Client: A histidine in one of the target's loops sits at the site my minibinder faces. The target is a fasciclin domain-containing protein from Mesonia, possibly just one domain of it.

Target: MRTLNYLSKLSLVAFLFLGLNAFAQDSSKTLTANISSASDLSEFYGLLETTKTVNLLNDGNSYTIFAPVNDAFESLIQEKYVNMPSGENKLRAITTYHILEGSWTLEKIQNKIKEKGGRTMVKTVEGTPLTFSDNEEGNLIVVDHLGRANVVISSENQSSNGLIYKTKSILLPAR

Starting binder: SVLDEIDEEFKKLEPYFDEEGYKHAKSLLDEYRERVEEAKTEEEKEKVKEKYIEHLEDLKDFYVEEAEKKQ

The predicted pose of the binder on its target:
Amino acid sequence: MRTLNYLSKLSLVAFLFLGLNAFAQDSSKTLTANISSASDLSEFYGLLETTKTVNLLNDGNSYTIFAPVNDAFESLIQEKYVNMPSGENKLRAITTYHILEGSWTLEKIQNKIKEKGGRTMVKTVEGTPLTFSDNEEGNLIVVDHLGRANVVISSENQSSNGLIYKTKSILLPAR
Amino acid sequence: SVLDEIDEEFKKLEPYFDEEGYKHAKSLLDEYRERVEEAKTEEEKEKVKEKYIEHLEDLKDFYVEEAEKKQ
Repeated sequence: MRTLNYLSKLSLVAFLFLGLNAFAQDSSKTLTANISSASDLSEFYGLLETTKTVNLLNDGNSYTIFAPVNDAFESLIQEKYVNMPSGENKLRAITTYHILEGSWTLEKIQNKIKEKGGRTMVKTVEGTPLTFSDNEEGNLIVVDHLGRANVVISSENQSSNGLIYKTKSILLPAR
Repeated sequence: SVLDEIDEEFKKLEPYFDEEGYKHAKSLLDEYRERVEEAKTEEEKEKVKEKYIEHLEDLKDFYVEEAEKKQ
């Protein structure tokens, strides 16, 4: 009786613990390692690989990533950019538009929003800026080149070489 | 028309942009012109225009500040 309960409890706890940690980020791992292990970011990780942006993110500098969750890839809006004849260059532009240089903590972003009177633009690795603001509930809002407001759905998650936030939609750059 | 008004705002702010900024501002104009054409009512077109003007002004301030940092 105790042997069955022991083995069952150990196996159940291991599955539950691993399942609960499947979405957790580890501050000792790199950005790419954390994204690759996050089950809700698997589509975005595919973009990082396809566009060879993993090499950029492992160059020894710090970055901040606004990673769209997998549900964001169900939208047909990105087909306008992806299905064009030069799709590879478009995919890299879209991918790097989600990336800021440096460590943009929530506090740093919010302080810059206040300094600029309620909205601030921050340059992305792609080159087109993202616009940040707060809503009335205190949530961070990111606005892309299309002018679409996106609520950032997570607080910052620390990695060894930067920060990860999550978004519900893909952010689209100029062009 | 609303299309004419957003074109005029672009022209008004055009001199503030360097080559890179002009490409981004032109891309923004093209996007918002498309939205004005897709809007179904004059009220919707006015809202699109208001968003465009705000976004373009922010973009102008961004590129002016970027240019000042390089001096």

Consultant: That is the target's H145. The binder's second helix lies against it and the target's L146 and A174, while the third runs along the target's R119, M121 and P129. Every structure and outcome here comes from computer prediction, with nothing measured. Each variant is built on the running best and compared with it.

Client: Is F62V in the binder likely to hurt the interaction?

Consultant: Yes, it likely hurts a great deal. F62, in the third helix, rests on the target's M121, K123 and P129. With valine, no reliable binding arrangement emerges, probably because it is too short to cover that broad nonpolar surface.

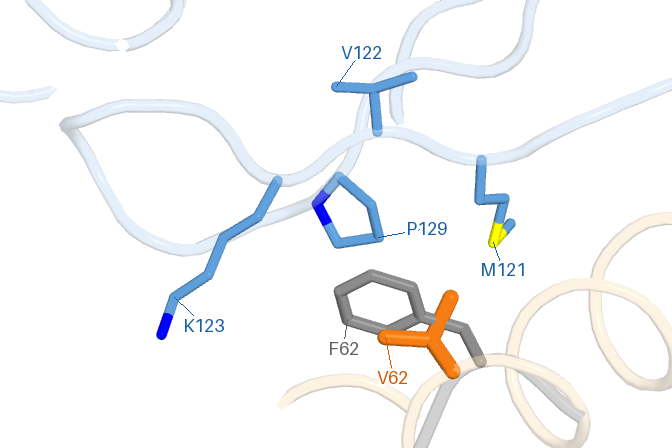
F62V laid onto the earlier pose near M121, K123 and P129, with the old side chain gray, the new one orange and target residues blue. Here and below, any dashes link polar atoms that lie close in one sampled model; a bond that most other predictions lack is treated as absent in the text.

Client: Does E31A+E54F+H55M cost us anything?

Consultant: Yes, much predicted binding is lost. In the second helix, A31 only grazes the target's L146. In the third, F54 touches the target's R119 without the former salt bridge, and M55 moves from H145 to G147. New hydrogen bonds from the binder's Y32 and K51 evidently don't compensate, and no single mutation can be blamed.

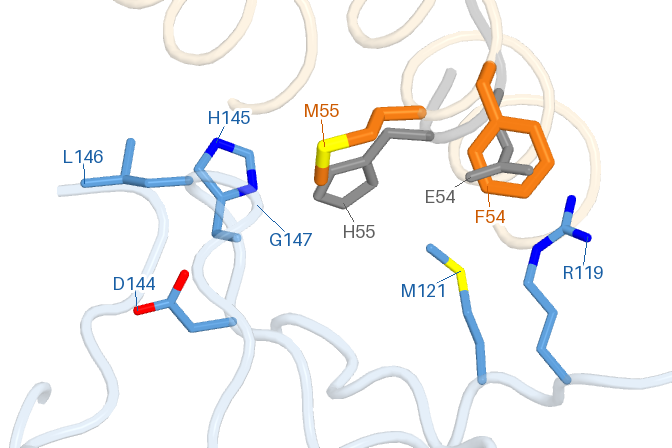
H55M and E54F with the target's R119, H145, L146 and G147.

Client: Explain what S27Y+E34Q does to binding.

Consultant: It impairs predicted binding. In the second helix, S27 hydrogen-bonds to the target's H145 and R175 backbone. Tyrosine trades those bonds for bulk against H145, L146 and A174, and the binder's L28 loses its hold on H145. Q34 also gives up a salt bridge to the target's K80, so either mutation could be responsible.

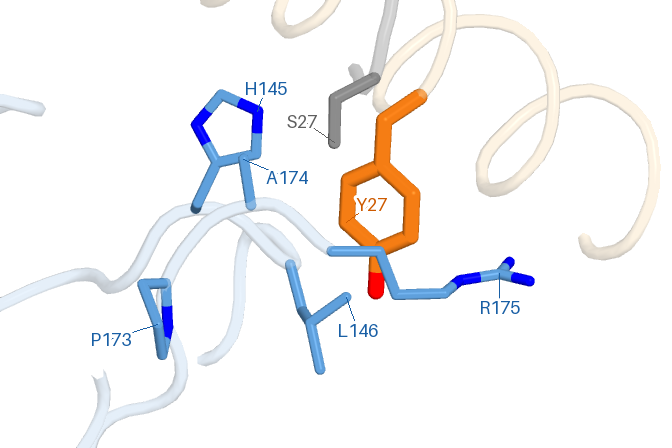
S27Y with the target's H145, L146, A174 and R175.

Client: Would E54M weaken the interaction?

Consultant: No, it probably stays about the same. Methionine loses the salt bridge but still lies against the target's R119, suggesting that the charge here is dispensable. The starting design remains the running best.

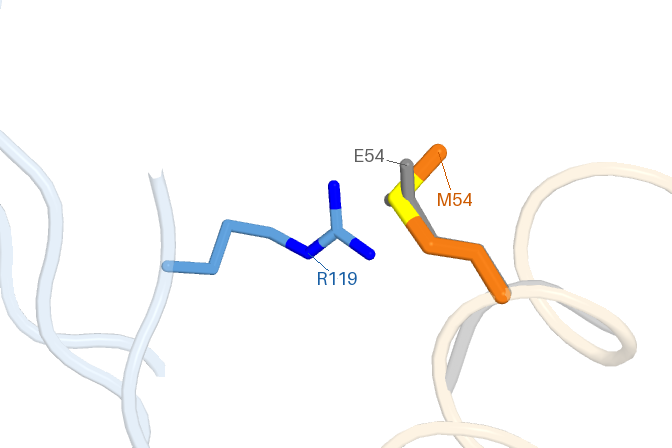
E54M beside the target's R119.

Client: Is there a price for H55R?

Consultant: No, predicted binding holds about level. Histidine leans on the target's H145, whereas arginine hydrogen-bonds to the D144 and H145 backbone and touches G147. That looks like an even exchange, and it isn't carried forward.

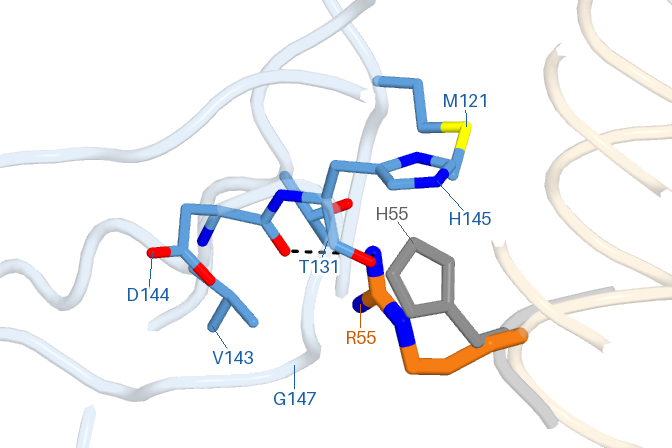
H55R with the target's D144, H145 and G147.

Client: What does R35Y+Y63V do?

Consultant: It severely impairs predicted binding, leaving no dependable model of the complex. R35, in the second helix, hydrogen-bonds to the target's L146 backbone, while Y63, in the third, only brushes G127. Losing the arginine's bond is a plausible cause, but neither mutation is isolated.

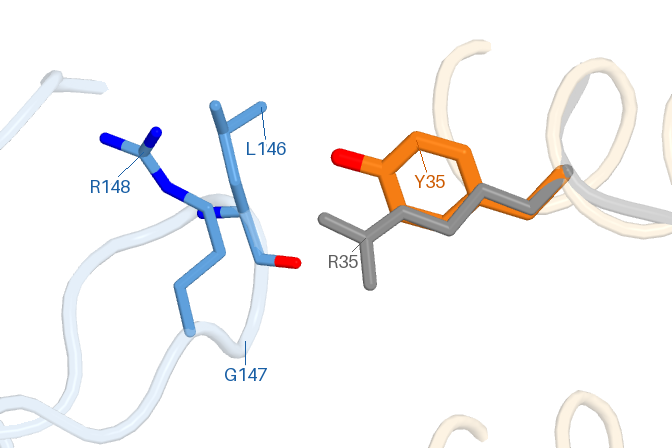
R35Y laid onto the earlier pose beside the target's L146 and G147.

Client: Is E54S+D58P likely to hurt?

Consultant: Yes, badly, by prediction. Both salt bridges to the target's R119 go, though S54 makes a backbone hydrogen bond to it. The binder's S27 and H55 also lose contacts with H145. P58 still touches the target's M121, but proline lacks a backbone hydrogen-bond donor and may distort the third helix.

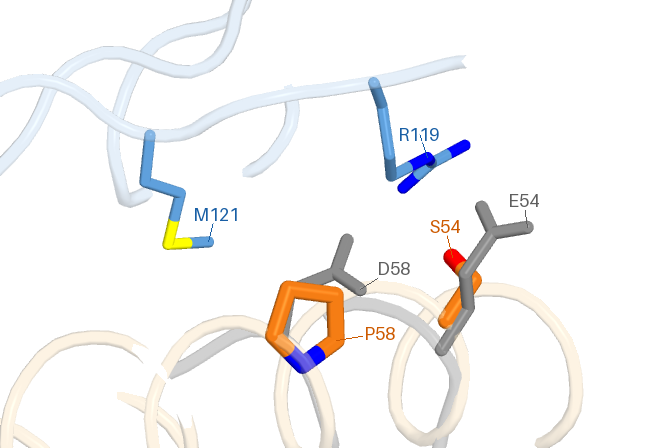
D58P and E54S with the target's R119 and M121.

Client: Does H55D cost us any binding?

Consultant: Yes, the predicted loss is large. Aspartate makes no lasting contact where histidine met the target's H145, and the binder's K69 ends up near the like-charged target K112. Since arginine is tolerated, this position probably needs reach or hydrogen-bond donors, and an acid may be unwelcome near the target's D144.

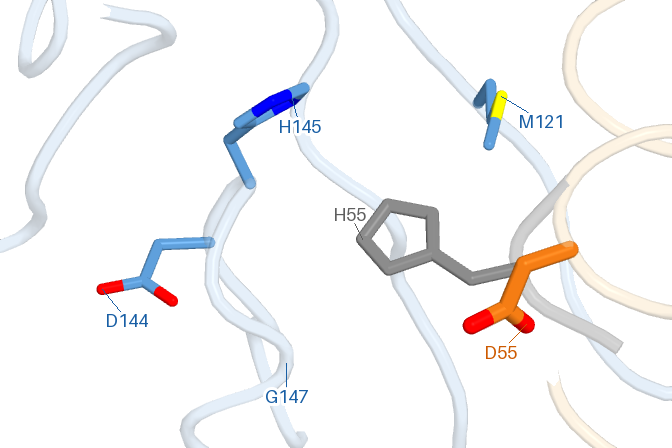
H55D with the target's D144, H145 and G147.

Client: Explain the effect of E34V+D58Y.

Consultant: Predicted binding weakens. V34 drops the salt bridge to the target's K80. Y58 lies against the target's R119 and M121 but cannot pair with the arginine's charge, and the binder's E54 packs there no longer. Extra bulk apparently doesn't make up for the lost charge pairs.

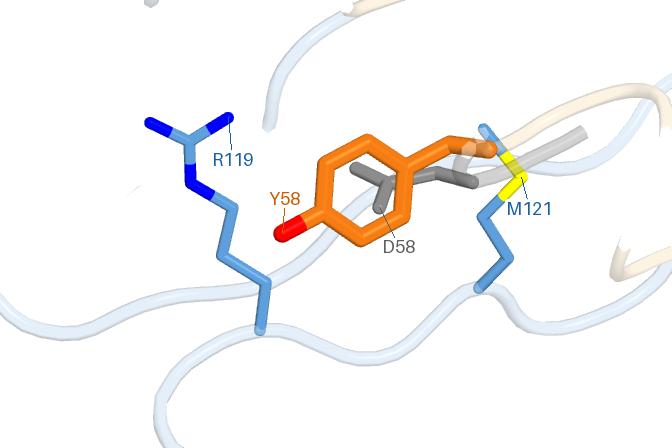
D58Y with the target's R119 and M121.

Client: Would L28V+E54Y harm the interaction?

Consultant: Yes, it likely does great harm. V28, in the second helix, still touches the target's H145, and Y54 replaces the R119 salt bridge with a hydrogen bond. Elsewhere, the binder's H24 leaves A174 and its H55 leaves H145. Since E54M tolerates losing that bridge, the shorter valine or bulky tyrosine may be unsettling the fit.

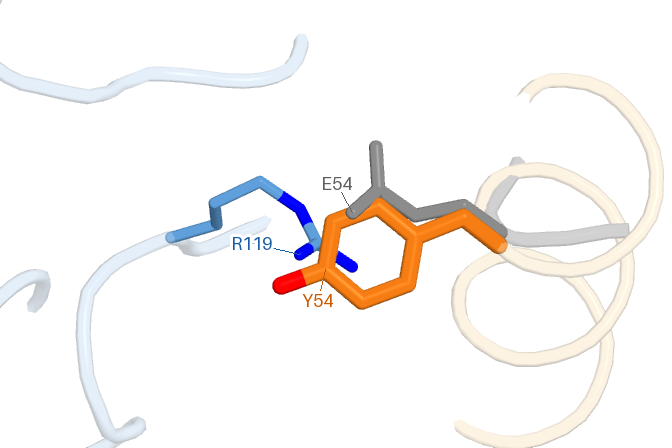
E54Y beside the target's R119.

Client: Do we give up anything with Y63N?

Consultant: No, predicted binding improves, and this becomes the running best. Tyrosine scarcely reaches the target's G127 and asparagine has no persistent contact, so the contacts don't explain the gain.

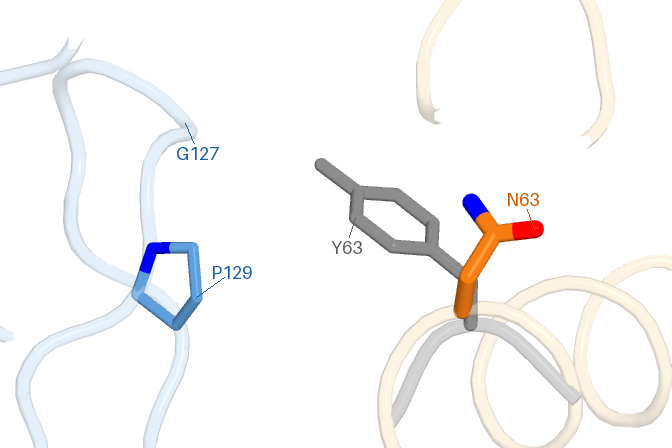
Y63N near the target's G127 and P129.

Client: Explain what H24Q+K51F+E54M does.

Consultant: It enhances predicted binding, and all three join Y63N in the running best. Q24, in the second helix, keeps histidine's contacts with the target's T128, A174 and H145, and its amide adds a hydrogen bond to the G127 backbone. Position 51 stays off the target. M54 rests on R119, as D58 now does, while S27 loses its H145 bond. Q24's new bond may help, but the credit belongs to the set.

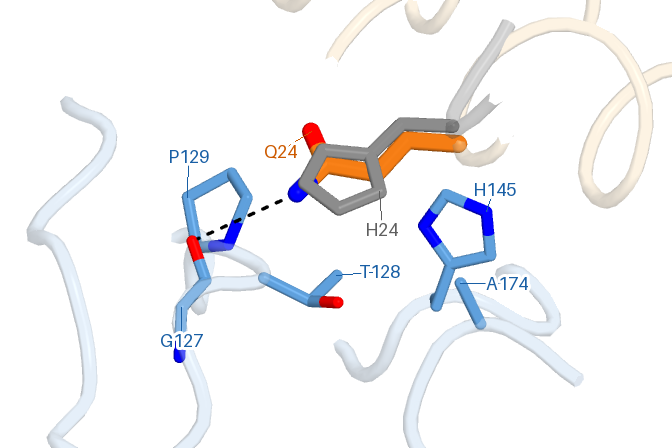
H24Q with the target's G127, T128, H145 and A174.

Client: Is L28F+Y32E+D58E likely to hurt?

Consultant: Yes, severely: the prediction finds no trustworthy placement. L28 sits against the target's H145, Y32 skims L146 and G147 from the same helix, and D58 pairs with R119. Phenylalanine could crowd the histidine, or the longer glutamate could misplace its charge, but these effects can't be separated.

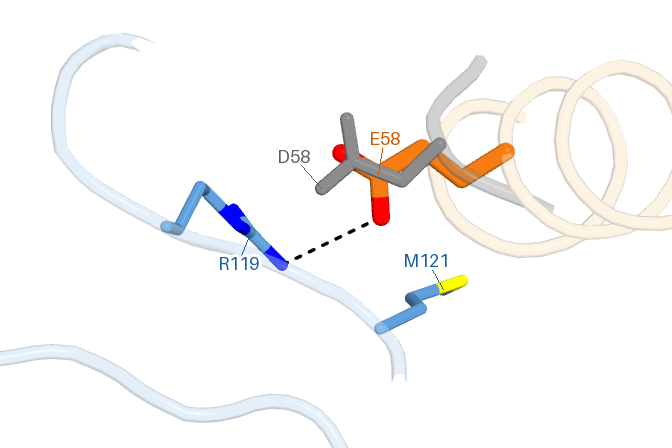
D58E with the target's R119 and M121.

Client: Does Q24L+S27Q cost anything?

Consultant: Yes, predicted binding falls. Leucine touches the target's T128 and H145, but cannot form the G127 hydrogen bond and leaves A174. Q27 keeps serine's contacts with A174 and the R175 backbone, while the binder's L28 loses a backbone bond to H145. A polar tip at 24 may matter, though the larger residue at 27 could also contribute.

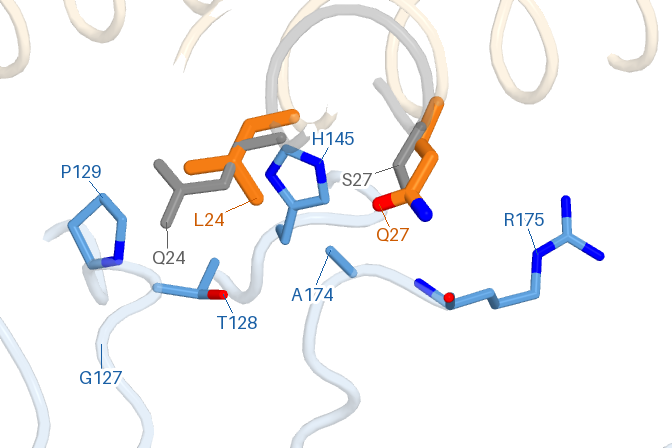
Q24L and S27Q with the target's G127, T128, H145, A174 and R175.

Client: What does D18I+Q24G do to binding?

Consultant: It lowers predicted binding. Position 18, in a binder loop, stays clear of the target either way. G24 keeps just its backbone bond to the target's H145, giving up G127, T128 and A174, and glycine also tends to loosen helices. That makes it the likelier cause, despite a new bond from the binder's R35 to the G147 backbone.

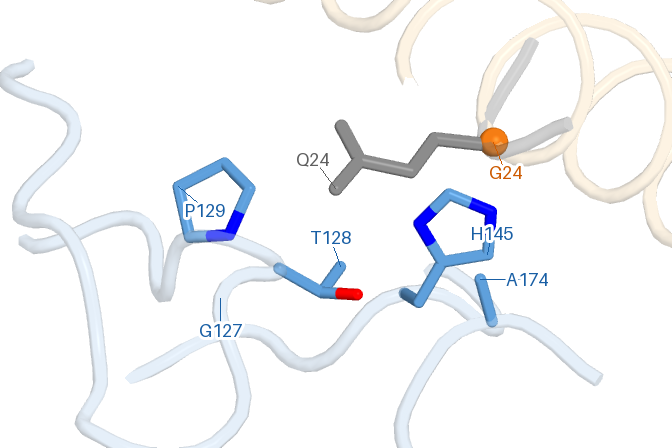
Q24G with the target's G127, T128, H145 and A174.

Client: Would E20H+Q24S+L28S weaken the interaction?

Consultant: Yes, a steep drop is predicted. H20, in the second helix, only grazes the target's G127 and T128. Both serines keep backbone bonds to H145, but the side-chain contacts of Q24 and L28 vanish. Serine is probably too small to fill these spaces.

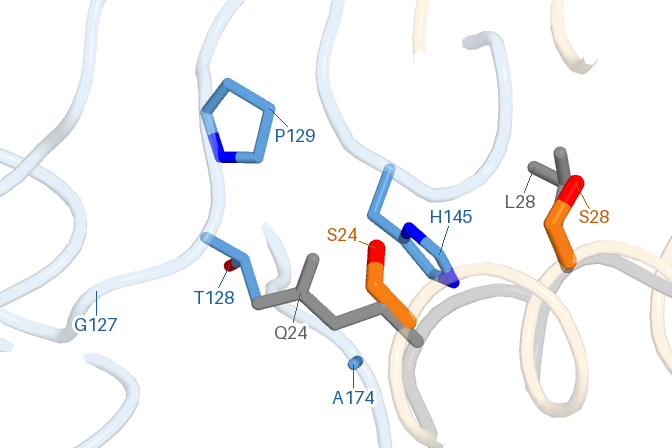
Q24S and L28S with the target's G127, T128, H145 and A174.

Client: Does L13Y+E31I cost us anything?

Consultant: No, it gains predicted binding and becomes the running best. Position 13, in the first helix, has no stable target contact before or after. I31 meets the target's L146 as glutamate did, plausibly a better match for a nonpolar leucine, and the binder's S27 regains its H145 hydrogen bond. Neither mutation earns the credit alone.

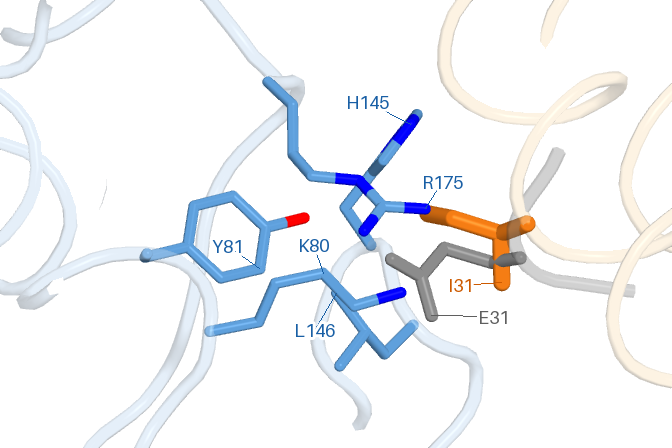
E31I with the target's H145, L146 and R175.

Client: Which design is best overall?

Consultant: The one carrying L13Y+H24Q+E31I+K51F+E54M+Y63N. It is predicted to bind far better than the start, with a confidently modelled interface.

Final binder: SVLDEIDEEFKKYEPYFDEEGYKQAKSLLDIYRERVEEAKTEEEKEKVKEFYIMHLEDLKDFNVEEAEKKQ

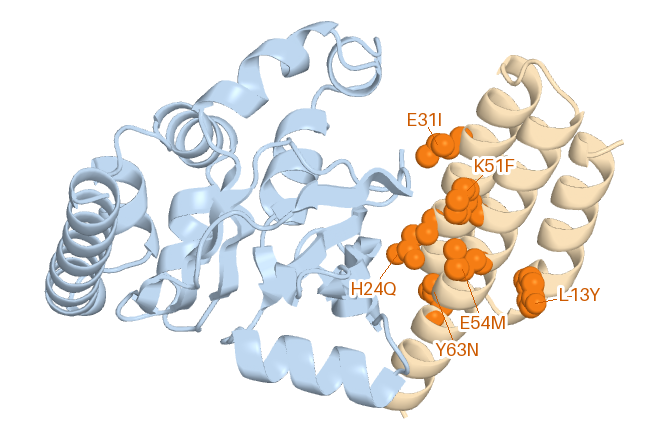
The final complex, with the target pale blue, the binder pale orange and side chains that differ from the start as orange spheres.

Client: So what does this target want from a binder?

Consultant: The predictions favor a close fit around the target's H145 and L146. On the binder, that means glutamine at 24 reaching the G127 backbone, a small hydrogen-bonding serine at 27, leucine at 28, nonpolar isoleucine at 31, arginine at 35, and histidine or arginine at 55.

They also favor covering the target's M121 and P129 with the binder's L59 and aromatic F62. Around the edge, the binder's acids D58, E65, E66 and E34 pair with the target's R119, K116, K123 and R175, respectively, in the final model. Position 54 accepts methionine in place of an acid, and 63 does better with asparagine than tyrosine.

The clearest things to avoid are shrinking F62 to valine and putting aspartate at 55. With less certainty, because these come from combined mutations, the predictions disfavor tiny or purely nonpolar residues at 24, enlarging 27, resizing 28, aromatics at 54, and replacing E34, R35 or D58, especially with a proline inside the helix.